# A minibinder for a kringle domain, substitution by substitution

Our target was a kringle domain of human tissue-type plasminogen activator: CYEDQGISYRGTWSTAESGAECTNWNSSALAQKPYSGRRPDAIRLGLGNHNYCRNPDRDSKPWCYVFKAGKYSSEFCSTPAC

Our starting point was this 67-residue helical minibinder: QFHFRSPAELLSFSRRYLAFLRERGGSAEDLERLRAAALRFSSENPGHATRTALDTAWDLVAELEAQ

Here is the predicted structure of the unmutated complex.
């Protein structure tokens, strides 16, 4: 589970609310996105070589990029709130 | 320097700027300048609306780079 908005969440949940699997933050497909594991501050944001839900932009809860209908887009994760 | 006051302004400007660069034949440096400004705006204005605007702007940049 995550506390507050999950800004500090570092668990291993990896499924978006739609059921889609989160994309690895270091994937080359995300290299052009504003939040990827290739950022110089990736470690501080909890991003890296994994597909776990994170909240690097102070949204309301953890999210990830998912591949749907030929596109990558961000989705909130199904990670339960504590 | 690019300065944005809202996620909508960032997206609107990105569309116009990329259309201009497509007509003029923009460089990788021009695209990186837009990316840097967008990331700076994101750092200053975190939130869902900002992320959505940046996702769209990034898709437009990727489309231009592919051409």
């Amino acid at each position: 589970c995550y506390e507050d908005q999950g800004i500090s969440y570092r668990g291993t949940w990896s499924t978006a609310e739609s059921g889609a699997e989160c994309t690895n933050w270091n994937s080359s497909a995300l290299a052009q996105k504003p939040y990827s594991g290739r950022r110089p501050d990736a470690i501080r944001l909890g991003l890296g070589n994994h597909n776990y839900c994170r909240n690097p932009d102070r949204d309301s809860k953890p999210w990830c990029y998912v591949f749907k209908a030929g596109k990558y887009s961000s989705e909130f994760c199904s990670t339960p709130a504590c | 320097q690019f300065h944005f006051r809202s996620p909508a302004e960032l997206l609107s400007f990105s569309r116009r700027y990329l259309a201009f660069l497509r007509e003029r034949g923009g460089s990788a440096e021009d695209l990186e300048r837009l990316r840097a400004a967008a990331l700076r705006f994101s750092s200053e204005n975190p939130g869902h609306a900002t992320r959505t605007a940046l996702d769209t702007a990034w898709d437009l940049v990727a489309e231009l780079e592919a051409q």

Let's begin with the site. The target's loops supplied Gln32, Lys33, Pro34, Tyr35, Arg39, Asp57, Arg58 and Asp59, and its strands supplied Trp63, Tyr65, Ser74, Glu75 and Phe76. Every structure here was predicted, and every outcome was computed from the modelled interface rather than measured.

## p.Arg35Asn, p.Gly47Asp and p.Arg51Ser

The first design changed binder Arg35 in helix 2, Gly47 in the following loop and Arg51 in helix 3. Their contacts were unknown, because the start could not be placed reliably. The changes seemed to hurt predicted binding. Placement stayed uncertain, offering no explanation, and the start remained our working design.

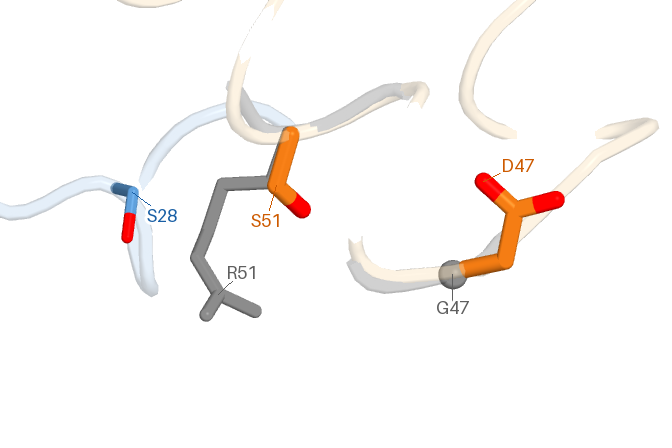
Here are p.Arg51Ser and p.Gly47Asp near target Ser28, with the old binder overlaid on the new pose, old side chains gray, new ones orange and target residues blue. Each close-up shows one of several predicted models, with close polar atoms joined by dashes; the text goes by what most predictions agree on, which may be fewer bonds.

## p.Leu39Thr

Binder Leu39 in helix 2, with no known partners, became threonine. The short version: likely worse binding in the model. Threonine is smaller and more polar, but without a dependable pose I can't say what was lost.

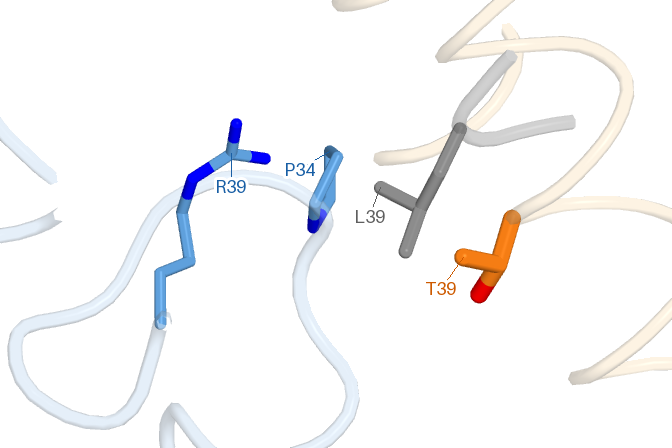
This is p.Leu39Thr with target Pro34 and Arg39.

## p.Pro46His, p.His48Gln and p.Arg51Val

Next came the binder's loop residue Pro46 and helix 3 residues His48 and Arg51, none with established contacts. Upon substitution, the complex was predicted to form less readily. Again, there was no trustworthy interface to interpret.

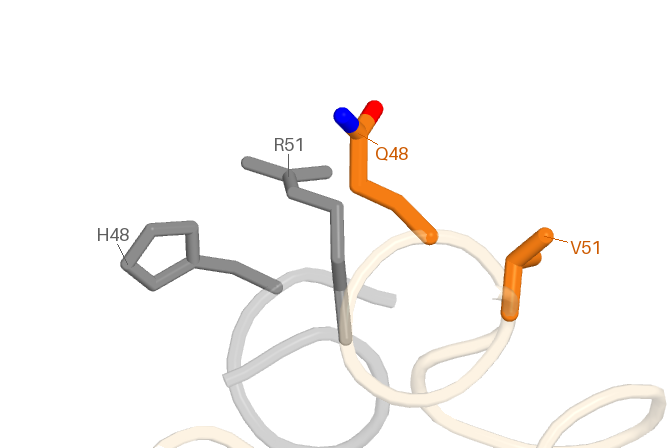
The old binder is overlaid on the new pose for p.Arg51Val and p.His48Gln, with no target residue close enough to draw.

## p.Leu39Phe, p.His48Lys and p.Trp58Leu

This design altered binder Leu39 and His48 along with Trp58 in helix 3, their partners still undefined. The computed classification was affinity-reducing. The binder remained unplaced, and no single substitution could be blamed.

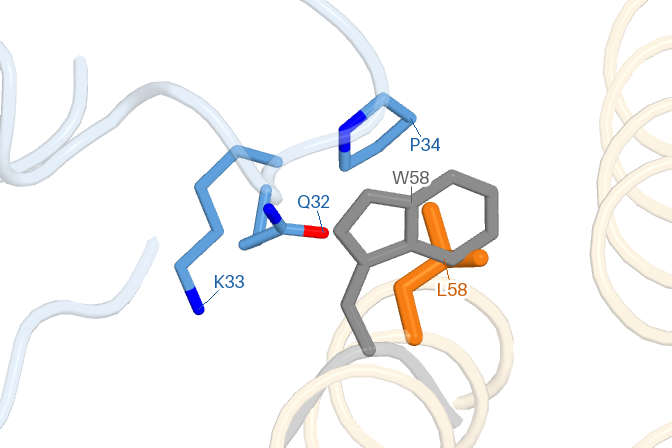
Here is p.Trp58Leu with target Gln32, Lys33 and Pro34.

## p.Phe20Glu, p.Leu39Phe and p.Thr50Asn

Binder Phe20, Leu39 and Thr50 sat in helices 1, 2 and 3, without assignable contacts. These changes seemed to help predicted binding greatly, giving us a new working design.

A credible pose appeared, with binder Phe39 against target Pro34, Tyr35 and Arg39, while binder Glu20 and Asn50 made no consistent contact. An aromatic ring plausibly suited that proline and tyrosine surface. But Phe39 was also in the previous, poorer design, so it cannot take sole credit.

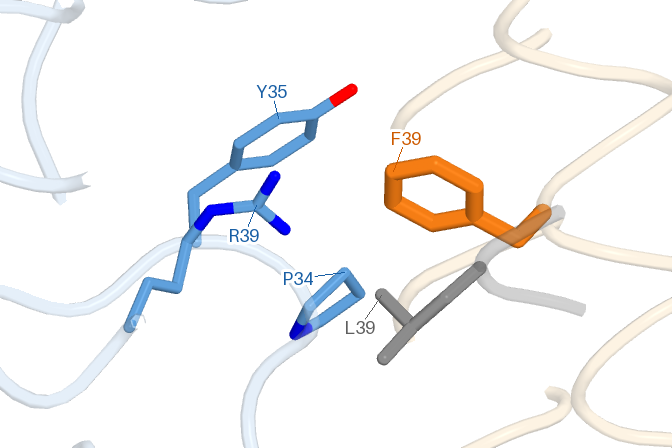
This is p.Leu39Phe with target Pro34, Tyr35 and Arg39.

## p.Ser43Tyr, p.Gly47Phe and p.Trp58Arg

Binder Ser43 in helix 2 made a backbone hydrogen bond to target Arg58, Gly47 grazed target Asp59, and Trp58 lay against target Lys33 and Pro34. In short, predicted binding was far worse. The pose became unreliable, perhaps through crowding around the loop or a positive charge beside target Lys33.

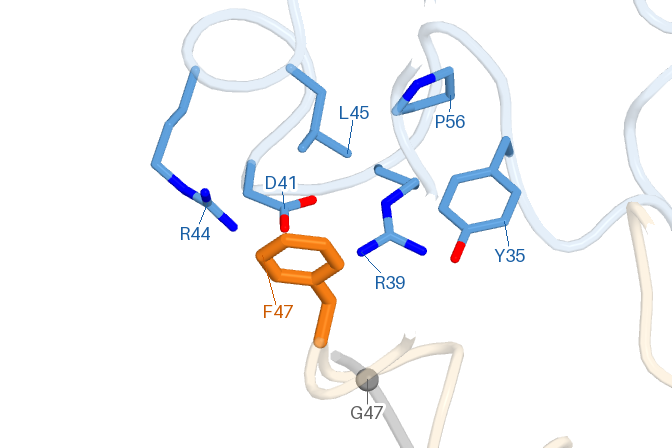
For p.Gly47Phe, the old binder is overlaid on the new pose near target residues including Tyr35, Arg39 and Asp41.

## p.Pro46Tyr, p.Leu54Val and p.Glu65His

Binder Pro46 rested on target Arg58. In helix 3, Leu54 met target Pro34 and Glu65 brushed target Gln32. Upon substitution, the modelled complex formed far less readily. No dependable pose remained; losing proline's rigidity or leucine's reach might have contributed.

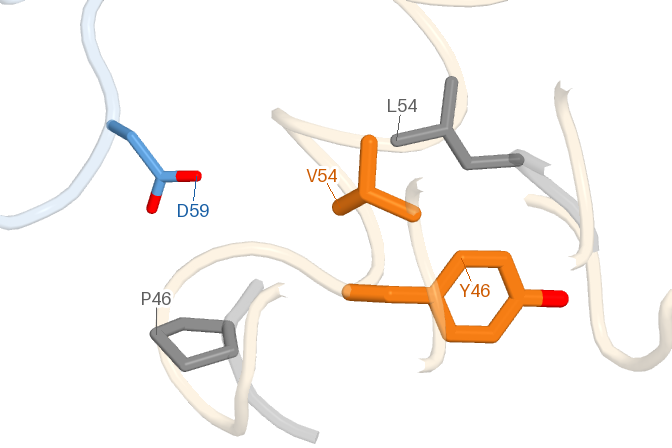
Here are p.Leu54Val and p.Pro46Tyr with target Asp59, the old binder overlaid on the new pose.

## p.Arg51Ile, p.Asp59Gln and p.Ala62Ser

Binder Arg51 formed salt bridges with target Asp57 and Asp59, lay against target Trp63 and Ser74, and hydrogen-bonded to that serine. Further along helix 3, the binder's own Asp59 paired with target Lys33, and Ala62 touched target Gln32. This mutant's predicted class was strongly affinity-reducing. It could not be placed, plausibly because neutral replacements could not sustain the salt bridges.

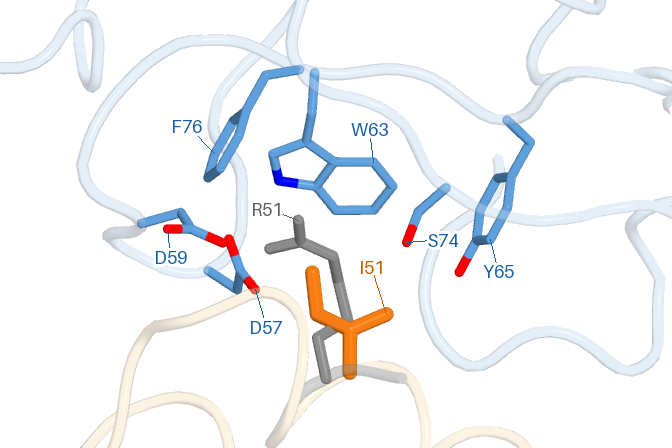
This is p.Arg51Ile among target residues including Asp57, Asp59, Trp63 and Ser74.

## p.Arg51Asn, p.Thr52Ser and p.Asp55Met

In binder helix 3, Arg51 engaged those target aspartates, Thr52 skimmed target Ser74, and Asp55 contacted and hydrogen-bonded to target Tyr65. The changes seemed to hurt predicted binding severely. Placement again became uncertain. Asparagine lacks arginine's length and charge, a likely cause, though not one isolated here.

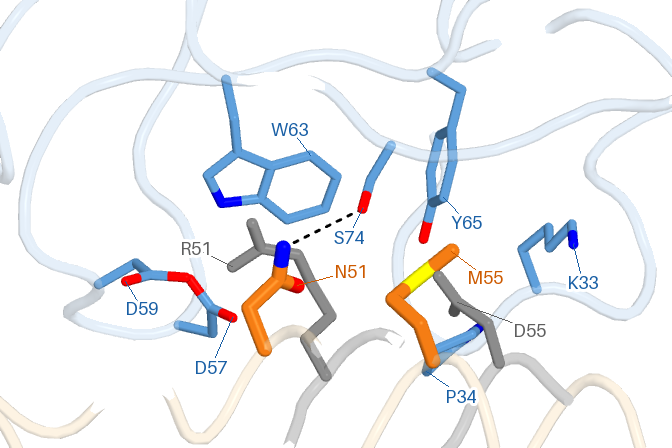
Here are p.Arg51Asn and p.Asp55Met with target residues including Asp57, Asp59, Trp63 and Tyr65.

## p.Glu20Tyr, p.His48Arg and p.Trp58Tyr

Binder Glu20 had no regular partner, His48 touched target Phe76 and made a backbone hydrogen bond to target Asp59, and Trp58 covered target Lys33 and Pro34. The short version: likely no change in computed binding. The replacements kept the same contacts, which could mean tolerance or offsetting effects. The working design stood.

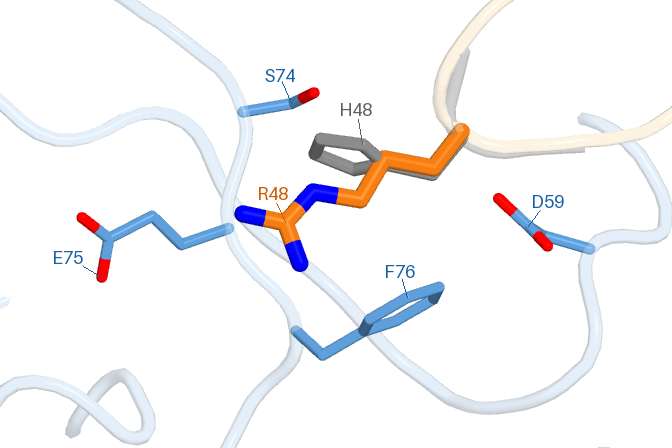
This is p.His48Arg with target Asp59, Ser74, Glu75 and Phe76.

## p.Trp58Tyr

Now binder Trp58, over target Lys33 and Pro34, changed alone. Upon p.Trp58Tyr, the complex was predicted to form more readily, and this became the working design. Tyrosine kept both partners, so the contacts did not explain the gain; perhaps its smaller ring fitted more comfortably.

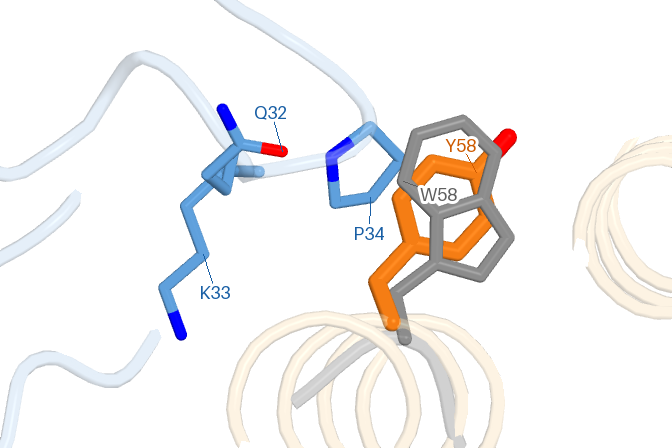
Here is p.Trp58Tyr with target Gln32, Lys33 and Pro34.

## p.Ser42Ala

Binder Ser42 in helix 2 only just reached target Tyr35. The alanine mutant was computed to be affinity-neutral and was not kept. That light touch disappeared, as did a hydrogen bond that binder His48 made to the backbone of target Ser74, suggesting neither was essential.

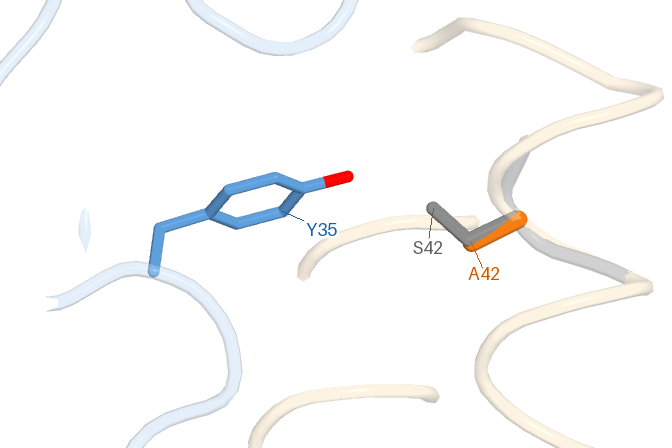
This is p.Ser42Ala beside target Tyr35.

## p.Ser12Ala, p.Phe39Arg and p.Tyr58Phe

Binder Ser12 in helix 1 had no lasting contact. Phe39 met target Pro34, Tyr35 and Arg39, and Tyr58 met target Lys33 and Pro34. The changes seemed to hurt modelled binding badly. No reliable pose survived. The new arginine may have repelled target Arg39, although the lost tyrosine hydroxyl could also have mattered.

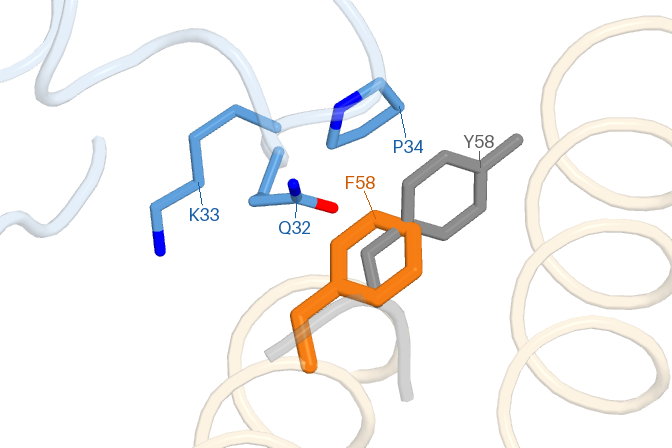
Here is p.Tyr58Phe with target Gln32, Lys33 and Pro34.

## p.Ala57Val

Binder Ala57 in helix 3 made no consistent target contact. In short, valine likely worsened predicted binding. It found no partner either, while binder Phe39 lost target Arg39 and binder His48 lost its bond to target Ser74. A branched side chain, less suited to helices, may have shifted the fold.

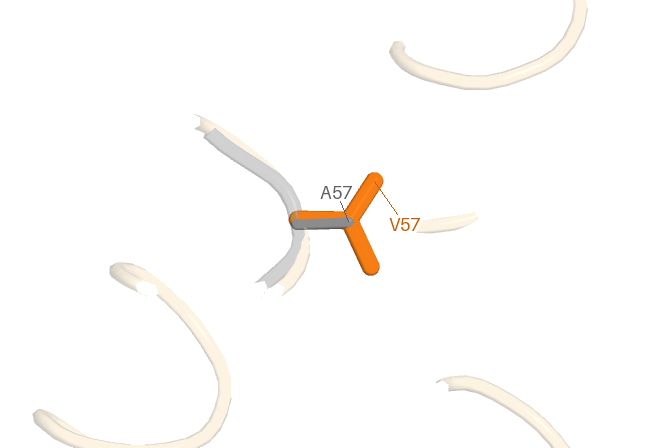
This is p.Ala57Val, with no target residue near enough to draw.

## p.His48Arg

Binder His48 touched target Phe76 and hydrogen-bonded to target Asp59 and Ser74. Upon p.His48Arg, the modelled complex formed less readily. Arginine lost only the Ser74 bond, which p.Ser42Ala had shed without apparent cost, so size or charge may have mattered too. This penalty might have masked the benefit of p.Trp58Tyr when they came together.

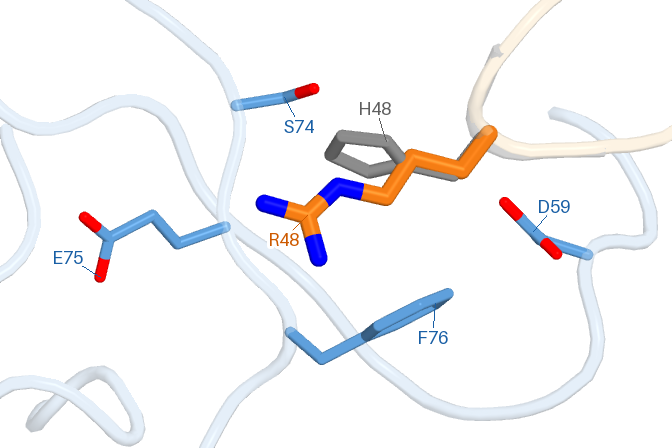
Here is p.His48Arg with target Asp59, Ser74, Glu75 and Phe76.

## p.Asp55Met

Binder Asp55 lay against target Pro34 and Tyr65, hydrogen-bonding to the latter. The predicted classification was affinity-reducing. Methionine kept that packing and reached target Ser73, but the hydrogen bond vanished, and binder Phe39 lost target Arg39. Extra packing apparently could not replace the polar partner.

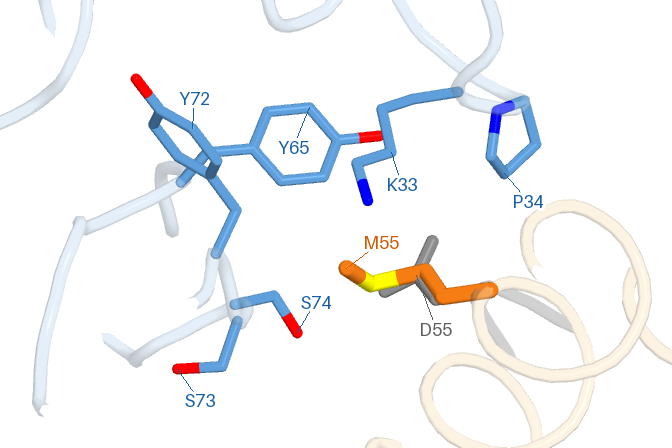
This is p.Asp55Met with target residues including Pro34, Tyr65 and Ser73.

## p.Pro46Asp

Binder Pro46, the loop residue against target Arg58, became aspartate. The change seemed to hurt predicted binding greatly. The pose became uncertain, despite the chance of a charge pair. Proline may have held the loop in shape, consistent with the poorer designs carrying histidine or tyrosine here.

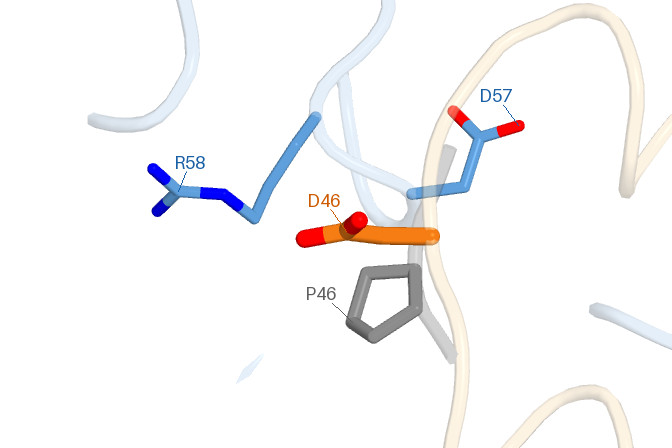
For p.Pro46Asp, the old binder is overlaid on the new pose near target Asp57 and Arg58.

## p.Gly47Ser

Binder Gly47, in the same loop, lightly touched target Asp59. The short version: likely slightly better binding in the model, so serine was kept. It still only grazed that aspartate, while binder Phe39 lost target Arg39 and binder Ser43 lost its bond to target Arg58. The contacts did not explain this small gain.

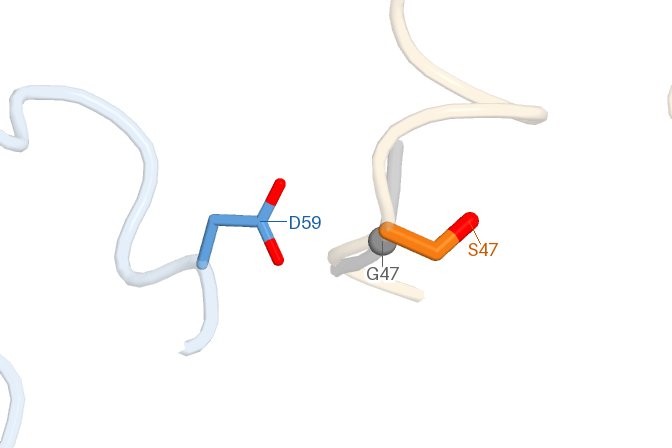
Here is p.Gly47Ser beside target Asp59.

## What this target wants from a binder

The best design carried p.Phe20Glu, p.Leu39Phe, p.Gly47Ser, p.Thr50Asn and p.Trp58Tyr: QFHFRSPAELLSFSRRYLAELRERGGSAEDLERLRAAAFRFSSENPSHANRTALDTAYDLVAELEAQ

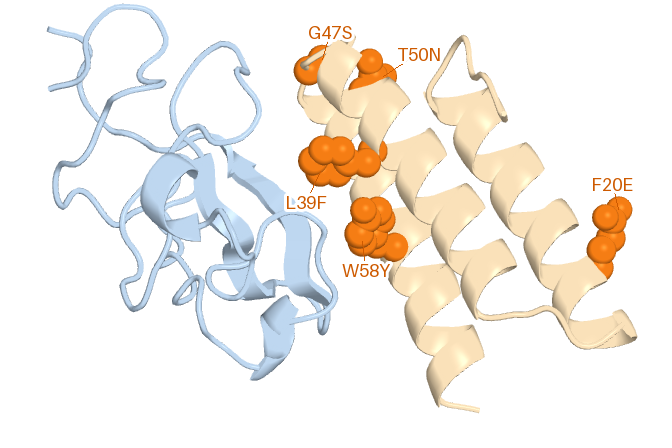
The whole final complex shows the target in pale blue, the binder in pale orange and side chains differing from the start as orange spheres.

It was predicted to bind far better than the start, with moderate confidence in the interface.

So what did the predictions favor? Around target Pro34, they favored aromatic and hydrophobic packing from binder Phe39, Leu54 and Tyr58, with tyrosine preferred to tryptophan. Toward target Asp57, Asp59 and Trp63, they favored the long, positive Arg51, although it was never changed alone. Single substitutions supported keeping binder Pro46 against target Arg58, His48 beside target Phe76, and Asp55 as a hydrogen-bond partner for target Tyr65. Binder Asp59 and Ala62 completed the interface at target Lys33 and Gln32, and serine had a slight edge over glycine at binder position 47.

In the binder, the predictions argued against aspartate at 46, arginine at 48, methionine at 55 and valine at 57. More tentatively, because these came in combinations, they disfavored arginine at 39 or 58, a bulky or acidic residue at 47, and loss of the positive charge at 51.